Editing a nanobody against a tick salivary lipocalin

The target was a putative group I salivary lipocalin from the tick Rhipicephalus, possibly a single domain of the protein. The site lay mainly on its strands, where leucine, valine and alanine side chains sat beside histidines and neighboring loops.

Target sequence: MNRFAVVCILVLARADYSPAITFEEIFSALKTHEKIWVHRRSFLGESLKCNYNEKLLFTESHYVFNECYKSGNEIAKVAAHGKIYKVKRSGGFKSAMNVSTIQGSFRTYILQFWDPRELCGVLTFRNSSGRKECELHSRARVGRHFKNCMGQYTSHCKNEKYVEYVIDNVNCK

Starting nanobody: QVQLVETGGGLVQPGGSLRLSCTASGFTNKIPALTWYRQAPGKQRELVAVIDFDDNRINYTDSVRGRFTISRDNTKNMVYLQMNSLKPEDTAVYYCNVLIDFSWGQGTQVTVSS

Structure prediction before any mutation:
């Protein structure tokens, strides 16, 4: 095996421009059996803990999952599905998802940023008054400083009305 | 317009079995998956099982895993839910749904009681 060929490939990969937000990034983010934690939100929801999404099925255009949260001593699960598509933005396309729940709620999320090293992403949506809100989602519950994702989160939203606490011994099974 | 017809419900004793059928028709586009839901009296409708139509991947909610089996007729858009080792907690109206929207059929009643 020629070591110079390996070095050339690595150099070309480093010279390449960072990939834009695409459908492939949302596909990579959602193709996992791990829980996807809602680590931060810019809005005050109900006083909830253990907010995570639990995948049942992921396809090219659809995502079937439960929105989960702790309610008393139990985990409540709300059935949801997302329709995945692309939206045109300056500089290319971003992944979006229309999320409907069995309770009748509806949100259009835009994936603003995905960090494959930190395994986290920043999503935005418009609330009923038209205001932009943010969520930081992560594959790991364990509290880490998501440096890049936090930077992107704060560039879109200033508020942190909900933060999942790492050191809390709350059982989210 | 999508039409969903659920059949196969009934009254059964604890430990018994039932097989539900779902026929879905009226599509203009390919269906990516079919999902079973259930709704017990006074409770929200919940996910039970899902089957992907492209690669037949299957998943279940934890409360039915190992007892229920979802399967597909390979010649039709017909999906079954085989329910074994039934418990009173499985008493509900069962609905199928295609992964397009939350349009519902009338469902089929499953009652597990002695």

Residues are numbered sequentially along each chain, not by an antibody scheme. Every structure here was predicted, and every effect came from comparing computed interfaces, with nothing measured.

At the outset, the binder's CDR2 lay against the target's Leu56 and Leu57, its CDR1 reached the target's His62, and its CDR3 and framework covered a stretch including the target's Val64, Ala79, His81 and Ile102.

Variant 1. The edit was Ala33→Ile in the binder's CDR1, where alanine only grazed the target's Leu57. The variant was predicted to bind much more tightly and became the running best. Isoleucine rested against the target's Leu57, Thr59, His62 and Val64. Elsewhere, the binder's Arg65 and Tyr60 backbone gained hydrogen bonds to the target's His33, while a few packing contacts disappeared. A side chain larger than alanine may have helped settle the whole interface.

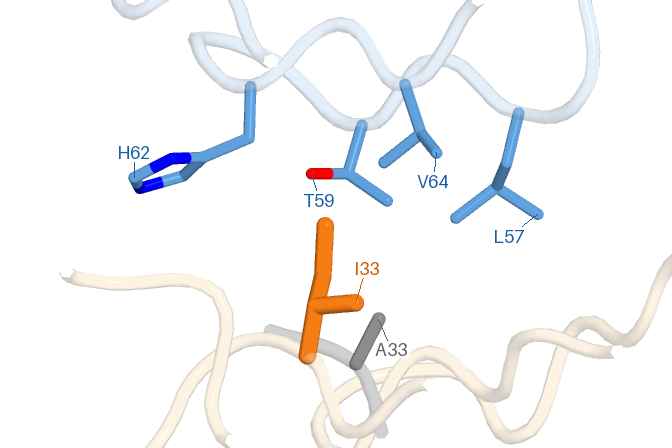
Ala33→Ile, with the old side chain in gray, the new one in orange, and the target's Leu57, Thr59, His62 and Val64 in blue. Each close-up shows one of several predicted models, with close polar atoms joined by dashes; some don't hold up in repeat predictions, and the text doesn't count them.

Variant 2. With Ile33 carried forward, Asp52→Trp changed a CDR2 residue that lay against the target's Thr59. It came out far behind the running best in the prediction. No reliable pose emerged, so the new contacts were unknown, but the bulky indole may have been too much for this space.

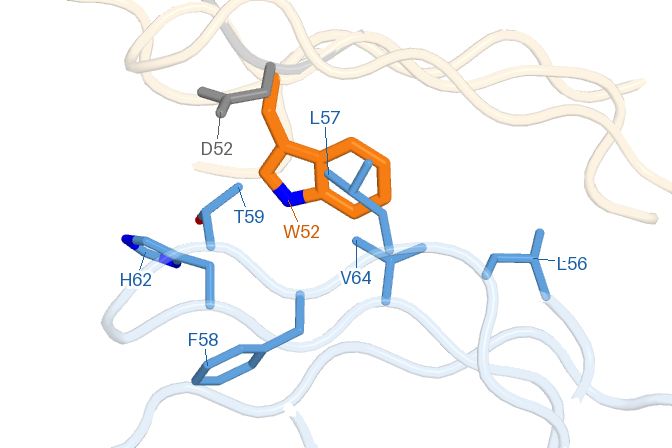
Asp52→Trp, laid onto the earlier design's pose, with the target's Leu56 through Thr59, His62 and Val64.

Variant 3. Asn59→His replaced a CDR2 asparagine that packed against the target's Leu56 and hydrogen-bonded to its backbone. This was expected to reduce affinity sharply. The binder could not be placed with confidence. Histidine can form hydrogen bonds too, but its ring perhaps could not match the amide's geometry.

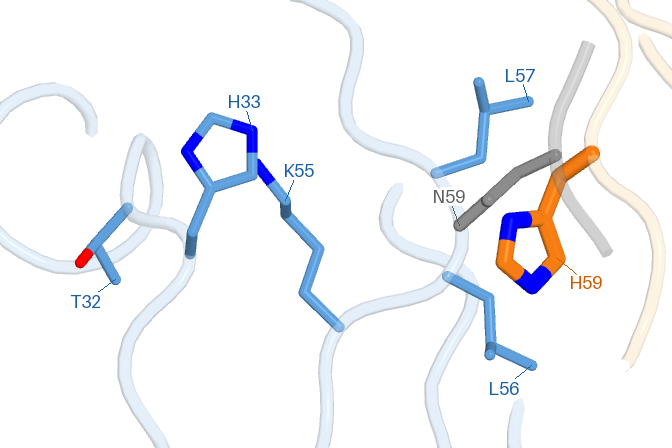
Asn59→His beside the target's Thr32, His33, Lys55, Leu56 and Leu57.

Variant 4. Also in CDR2, Arg57→Phe altered a residue that hydrogen-bonded to the backbone of the target's Phe58 and touched its Thr59. The prediction was for much weaker binding than the running best. The pose was uncertain, though a phenyl ring has no polar group to offer a backbone, which plausibly contributed.

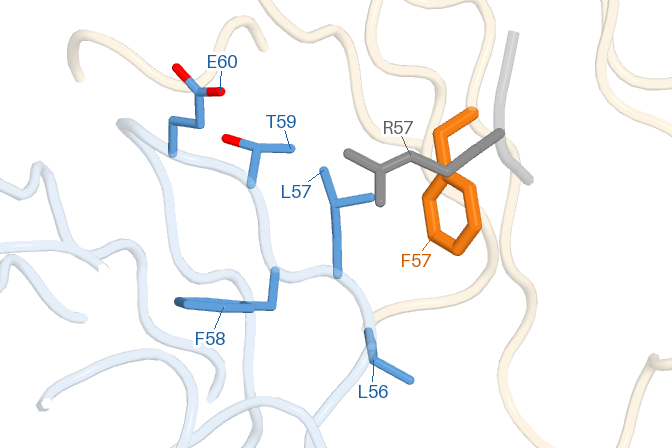
Arg57→Phe with the target's stretch from Leu56 to Glu60.

Variant 5. Asp52→Gln put a longer, neutral side chain in place of the binder's aspartate next to the target's Thr59. The variant fell well behind in the prediction. It had no dependable pose. Since glutamine is polar and far smaller than tryptophan, the position seemed to need aspartate's short reach, its charge, or both.

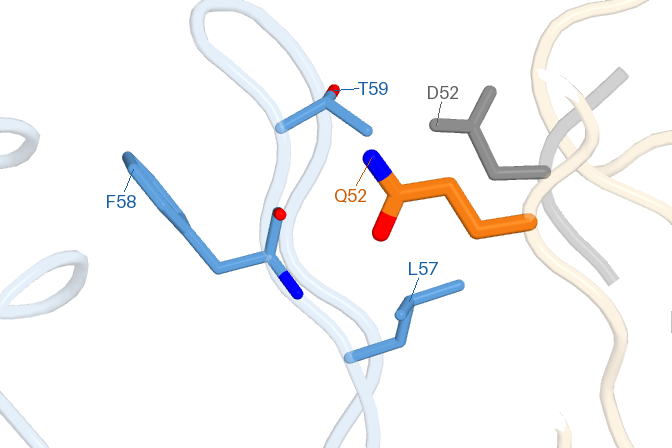
Asp52→Gln near the target's Leu57, Phe58 and Thr59.

Variant 6. In CDR1, Pro32→Ser removed a ring that leaned on the target's His62. A large drop in affinity was expected. The modelling did not settle on a trustworthy arrangement. Proline both provides a nonpolar surface and restrains the backbone, and serine may have given up either benefit.

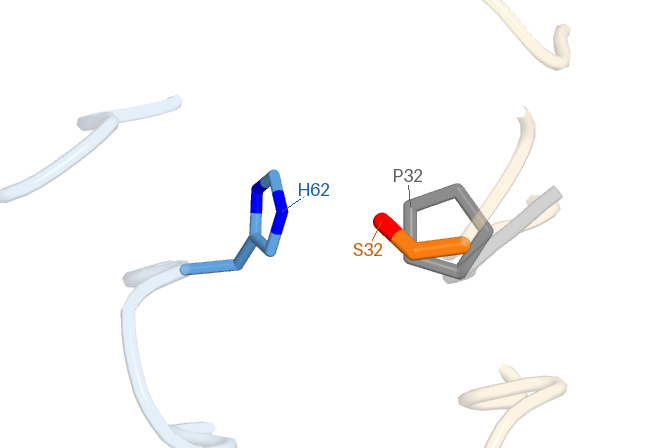
Pro32→Ser next to the target's His62.

Variant 7. Arg57→Val exchanged the binder's long arginine, with its bond to the target's Phe58 backbone and its contact with Thr59, for a short branched residue. It was predicted to bind more weakly than the running best. Valine packed against the target's Leu57, and the binder's Val50 gained contacts with the target's Leu56 and Val64. However, the binder's Ile33, Asp52 and Tyr60 lost their respective links to the target's Val64, Thr59 and His33. The new nonpolar packing apparently could not make up for the lost hydrogen bonds.

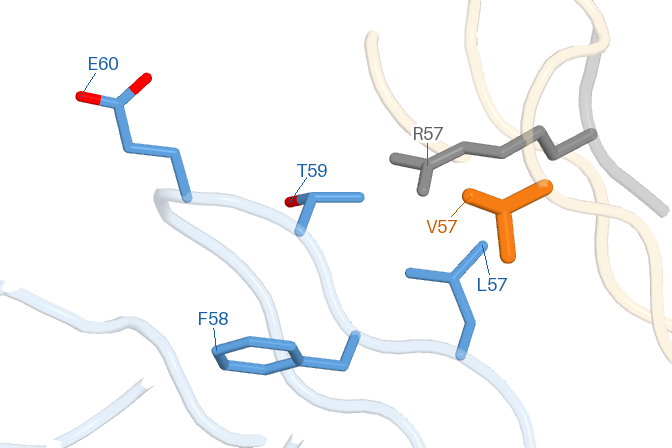
Arg57→Val alongside the target's Leu57, Phe58, Thr59 and Glu60.

Variant 8. Asn59→Ile made the binder residue that bonded to the target's Leu56 backbone nonpolar. In the prediction, this variant trailed the running best by a wide margin. No convincing pose was found. Isoleucine might seem a natural neighbor for leucine, but its side chain cannot hydrogen-bond, and that was probably the greater need.

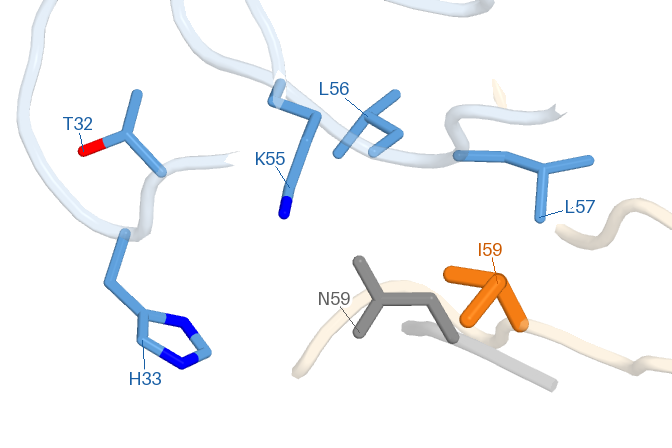
Asn59→Ile with the target's Thr32, His33 and Lys55 through Leu57.

Variant 9. Asn59→Pro placed a rigid ring at the same binder position, where asparagine touched and bonded to the target's Leu56. Much weaker binding was predicted. Proline packed against the target's Leu56 and Leu57, but the backbone bond was gone, as were both bonds to the target's His33. The binder's Asp52 shifted from the target's Thr59 to Leu57, and its Phe102 regained the target's His81. Asparagine thus appeared to hold the neighboring polar contacts in register.

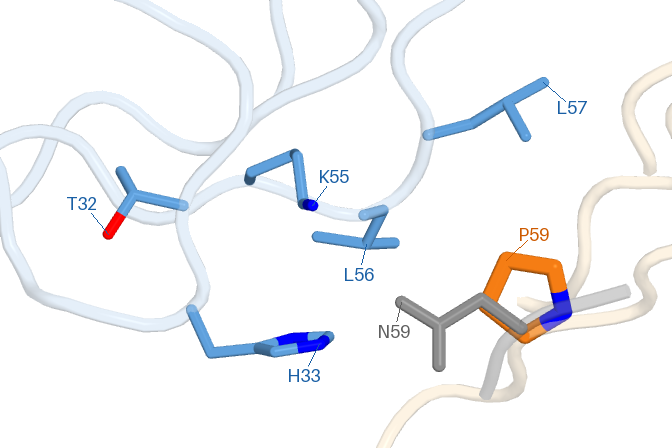
Asn59→Pro near the target's Thr32, His33, Lys55, Leu56 and Leu57.

Variant 10. Ile33→Asn revisited CDR1, where isoleucine touched the target's Leu57, Thr59, His62 and Val64. Predicted affinity was essentially unchanged, and the running best kept Ile33. Asparagine merely brushed the target's His62 and Val64, and the binder's Asp52 lost its contact with the target's Thr59. Close nonpolar packing here was apparently dispensable, and the contacts did not explain why asparagine did as well as isoleucine.

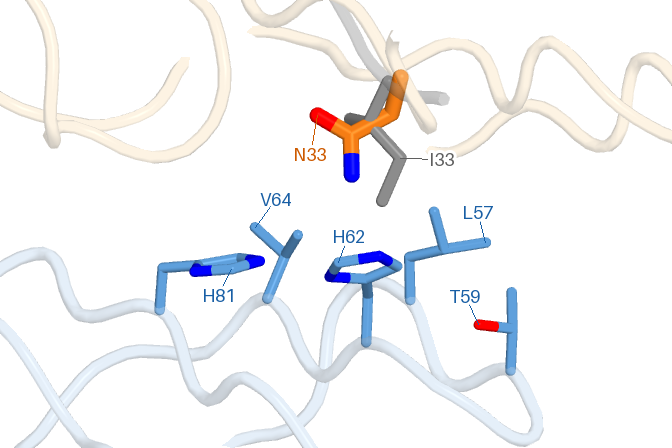
Ile33→Asn among the target's Leu57, Thr59, His62, Val64 and His81.

Variant 11. Phe102→Gly stripped a CDR3 ring that lay on the target's Ser100, Thr101 and Ile102. The edit was expected to enhance affinity greatly, and this variant became the running best. Glycine made no consistent contact itself, but the binder's nearby Ile100 gained packing against the target's Ala79, Ala80 and Ser100. The binder's Ile33 lost the target's Val64, and its Tyr37 lost the target's Ile102. Less bulk or more backbone freedom probably let the loop rearrange and bring its isoleucine onto the surface.

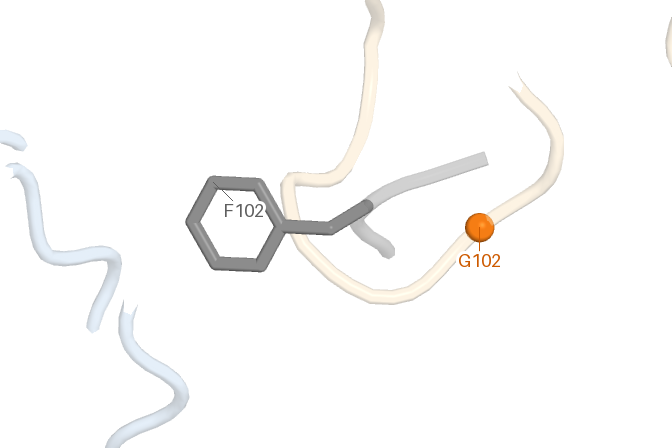
Phe102→Gly, with the earlier binder laid onto the variant's pose and no target residue near enough to draw.

Variant 12. With Ile33 and Gly102 both carried forward, Val50→Ile enlarged a CDR2 residue resting on the target's Leu57. The variant came out far behind in the prediction. Its placement was unreliable. The edit added just one carbon, suggesting that there was little room to spare.

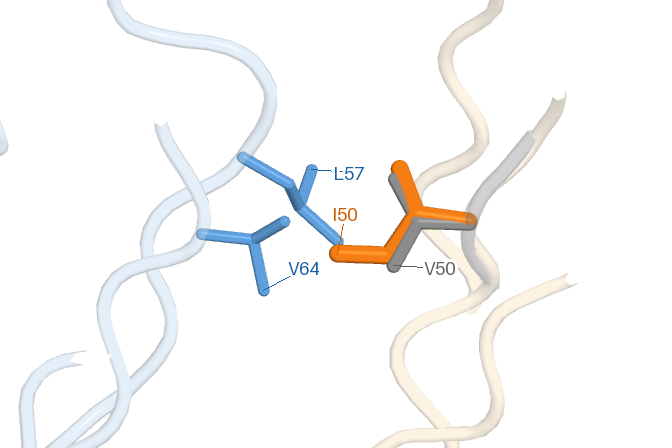
Val50→Ile, laid onto the earlier design's pose, with the target's Leu57 and Val64.

Variant 13. Asp52→Tyr introduced a ring with a hydroxyl where the binder's aspartate met the target's Thr59. It was predicted to bind far more weakly than the running best. Again there was no credible pose. Every replacement tried here was both larger and uncharged, so size and charge could not be separated as causes.

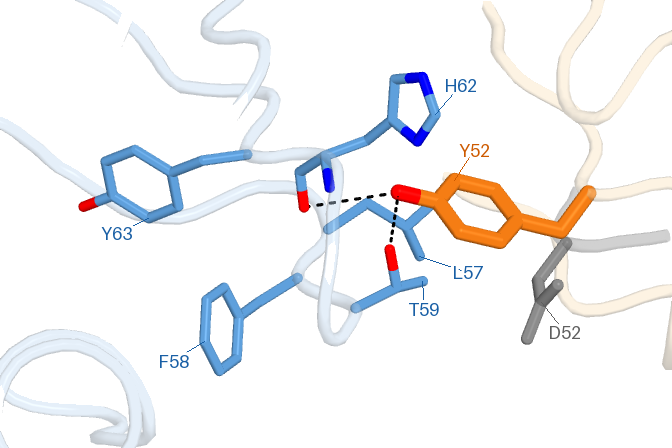
Asp52→Tyr amid the target's Leu57, Phe58, Thr59, His62 and Tyr63.

Variant 14. Asn59→Arg offered a long, positively charged hydrogen-bond donor in place of the binder's amide at the target's Leu56 backbone. Expected affinity fell steeply. The complex could not be modelled confidently. As with histidine, being able to donate a bond seemed insufficient without asparagine's length and shape.

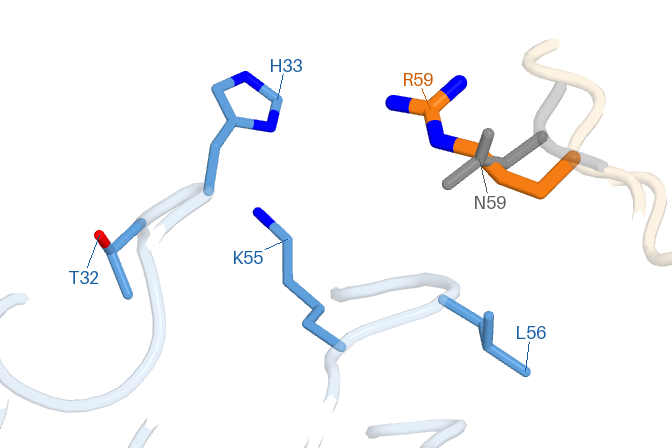
Asn59→Arg beside the target's Thr32, His33, Lys55 and Leu56.

Variant 15. Val50→Phe substituted an aromatic ring for the binder's valine against the target's Leu57. The prediction put it a long way behind the running best. Phenylalanine reached the target's Leu57, His62, Val64 and His81, but the binder sat in a different pose. The ring probably did not fit the earlier arrangement, and touching more residues did not compensate.

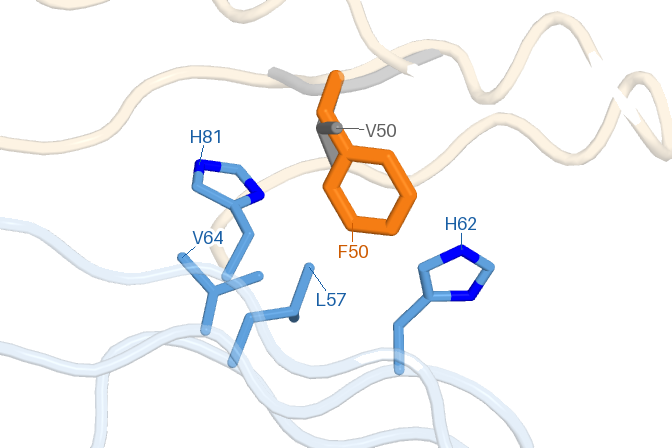
Val50→Phe, with the earlier binder laid onto the variant's pose, near the target's Leu57, His62, Val64 and His81.

The best design overall was variant 11, carrying Ala33→Ile/Phe102→Gly. It was predicted to bind much more tightly than the start, with a confidently modelled interface.

Final nanobody: QVQLVETGGGLVQPGGSLRLSCTASGFTNKIPILTWYRQAPGKQRELVAVIDFDDNRINYTDSVRGRFTISRDNTKNMVYLQMNSLKPEDTAVYYCNVLIDGSWGQGTQVTVSS

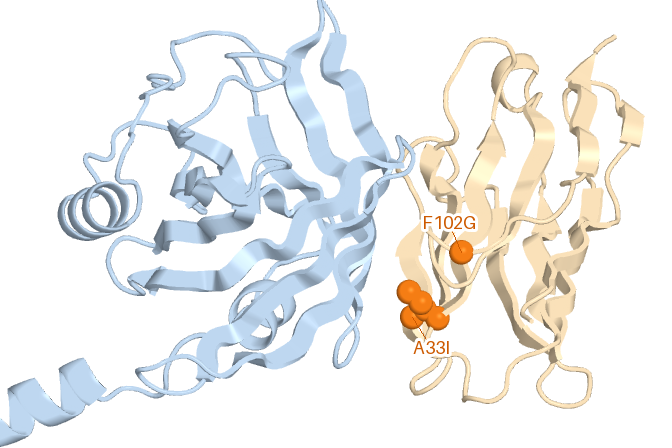
The whole final complex, with the target in pale blue, the binder in pale orange, and side chains that differ from the start as orange spheres.

What, then, did the predictions favor against this target? In the binder's CDR2, they favored Asn59 and Arg57, which offered hydrogen bonds to the target's backbone at Leu56 and Phe58, together with a compact Val50 against the target's Leu57 and a short, acidic Asp52 by its Thr59. In CDR1, they favored proline against the target's His62 and something larger than alanine at position 33, where the final isoleucine rested on the target's His81, though asparagine had earlier served about as well. In CDR3, they favored glycine at 102, with the binder's Ile100 spread across the target's Ala79 to His81 and Ser100 to Ile102.

The framework also contributed in the final model, though it was never edited. The binder's Leu47 covered the target's Leu56, Val64 and Ala79, its Arg45 and Trp104 met the target's Ile102, and its Gln44, Tyr60 and Arg65 added hydrogen bonds. The binder's Asp54 sat near the like-charged Glu60 of the target, an untested liability. The predictions argued against enlarging binder positions 50 or 52, swapping Pro32 for serine, keeping a bulky ring at 102, or trading the hydrogen bonds of Arg57 and Asn59 for nonpolar packing.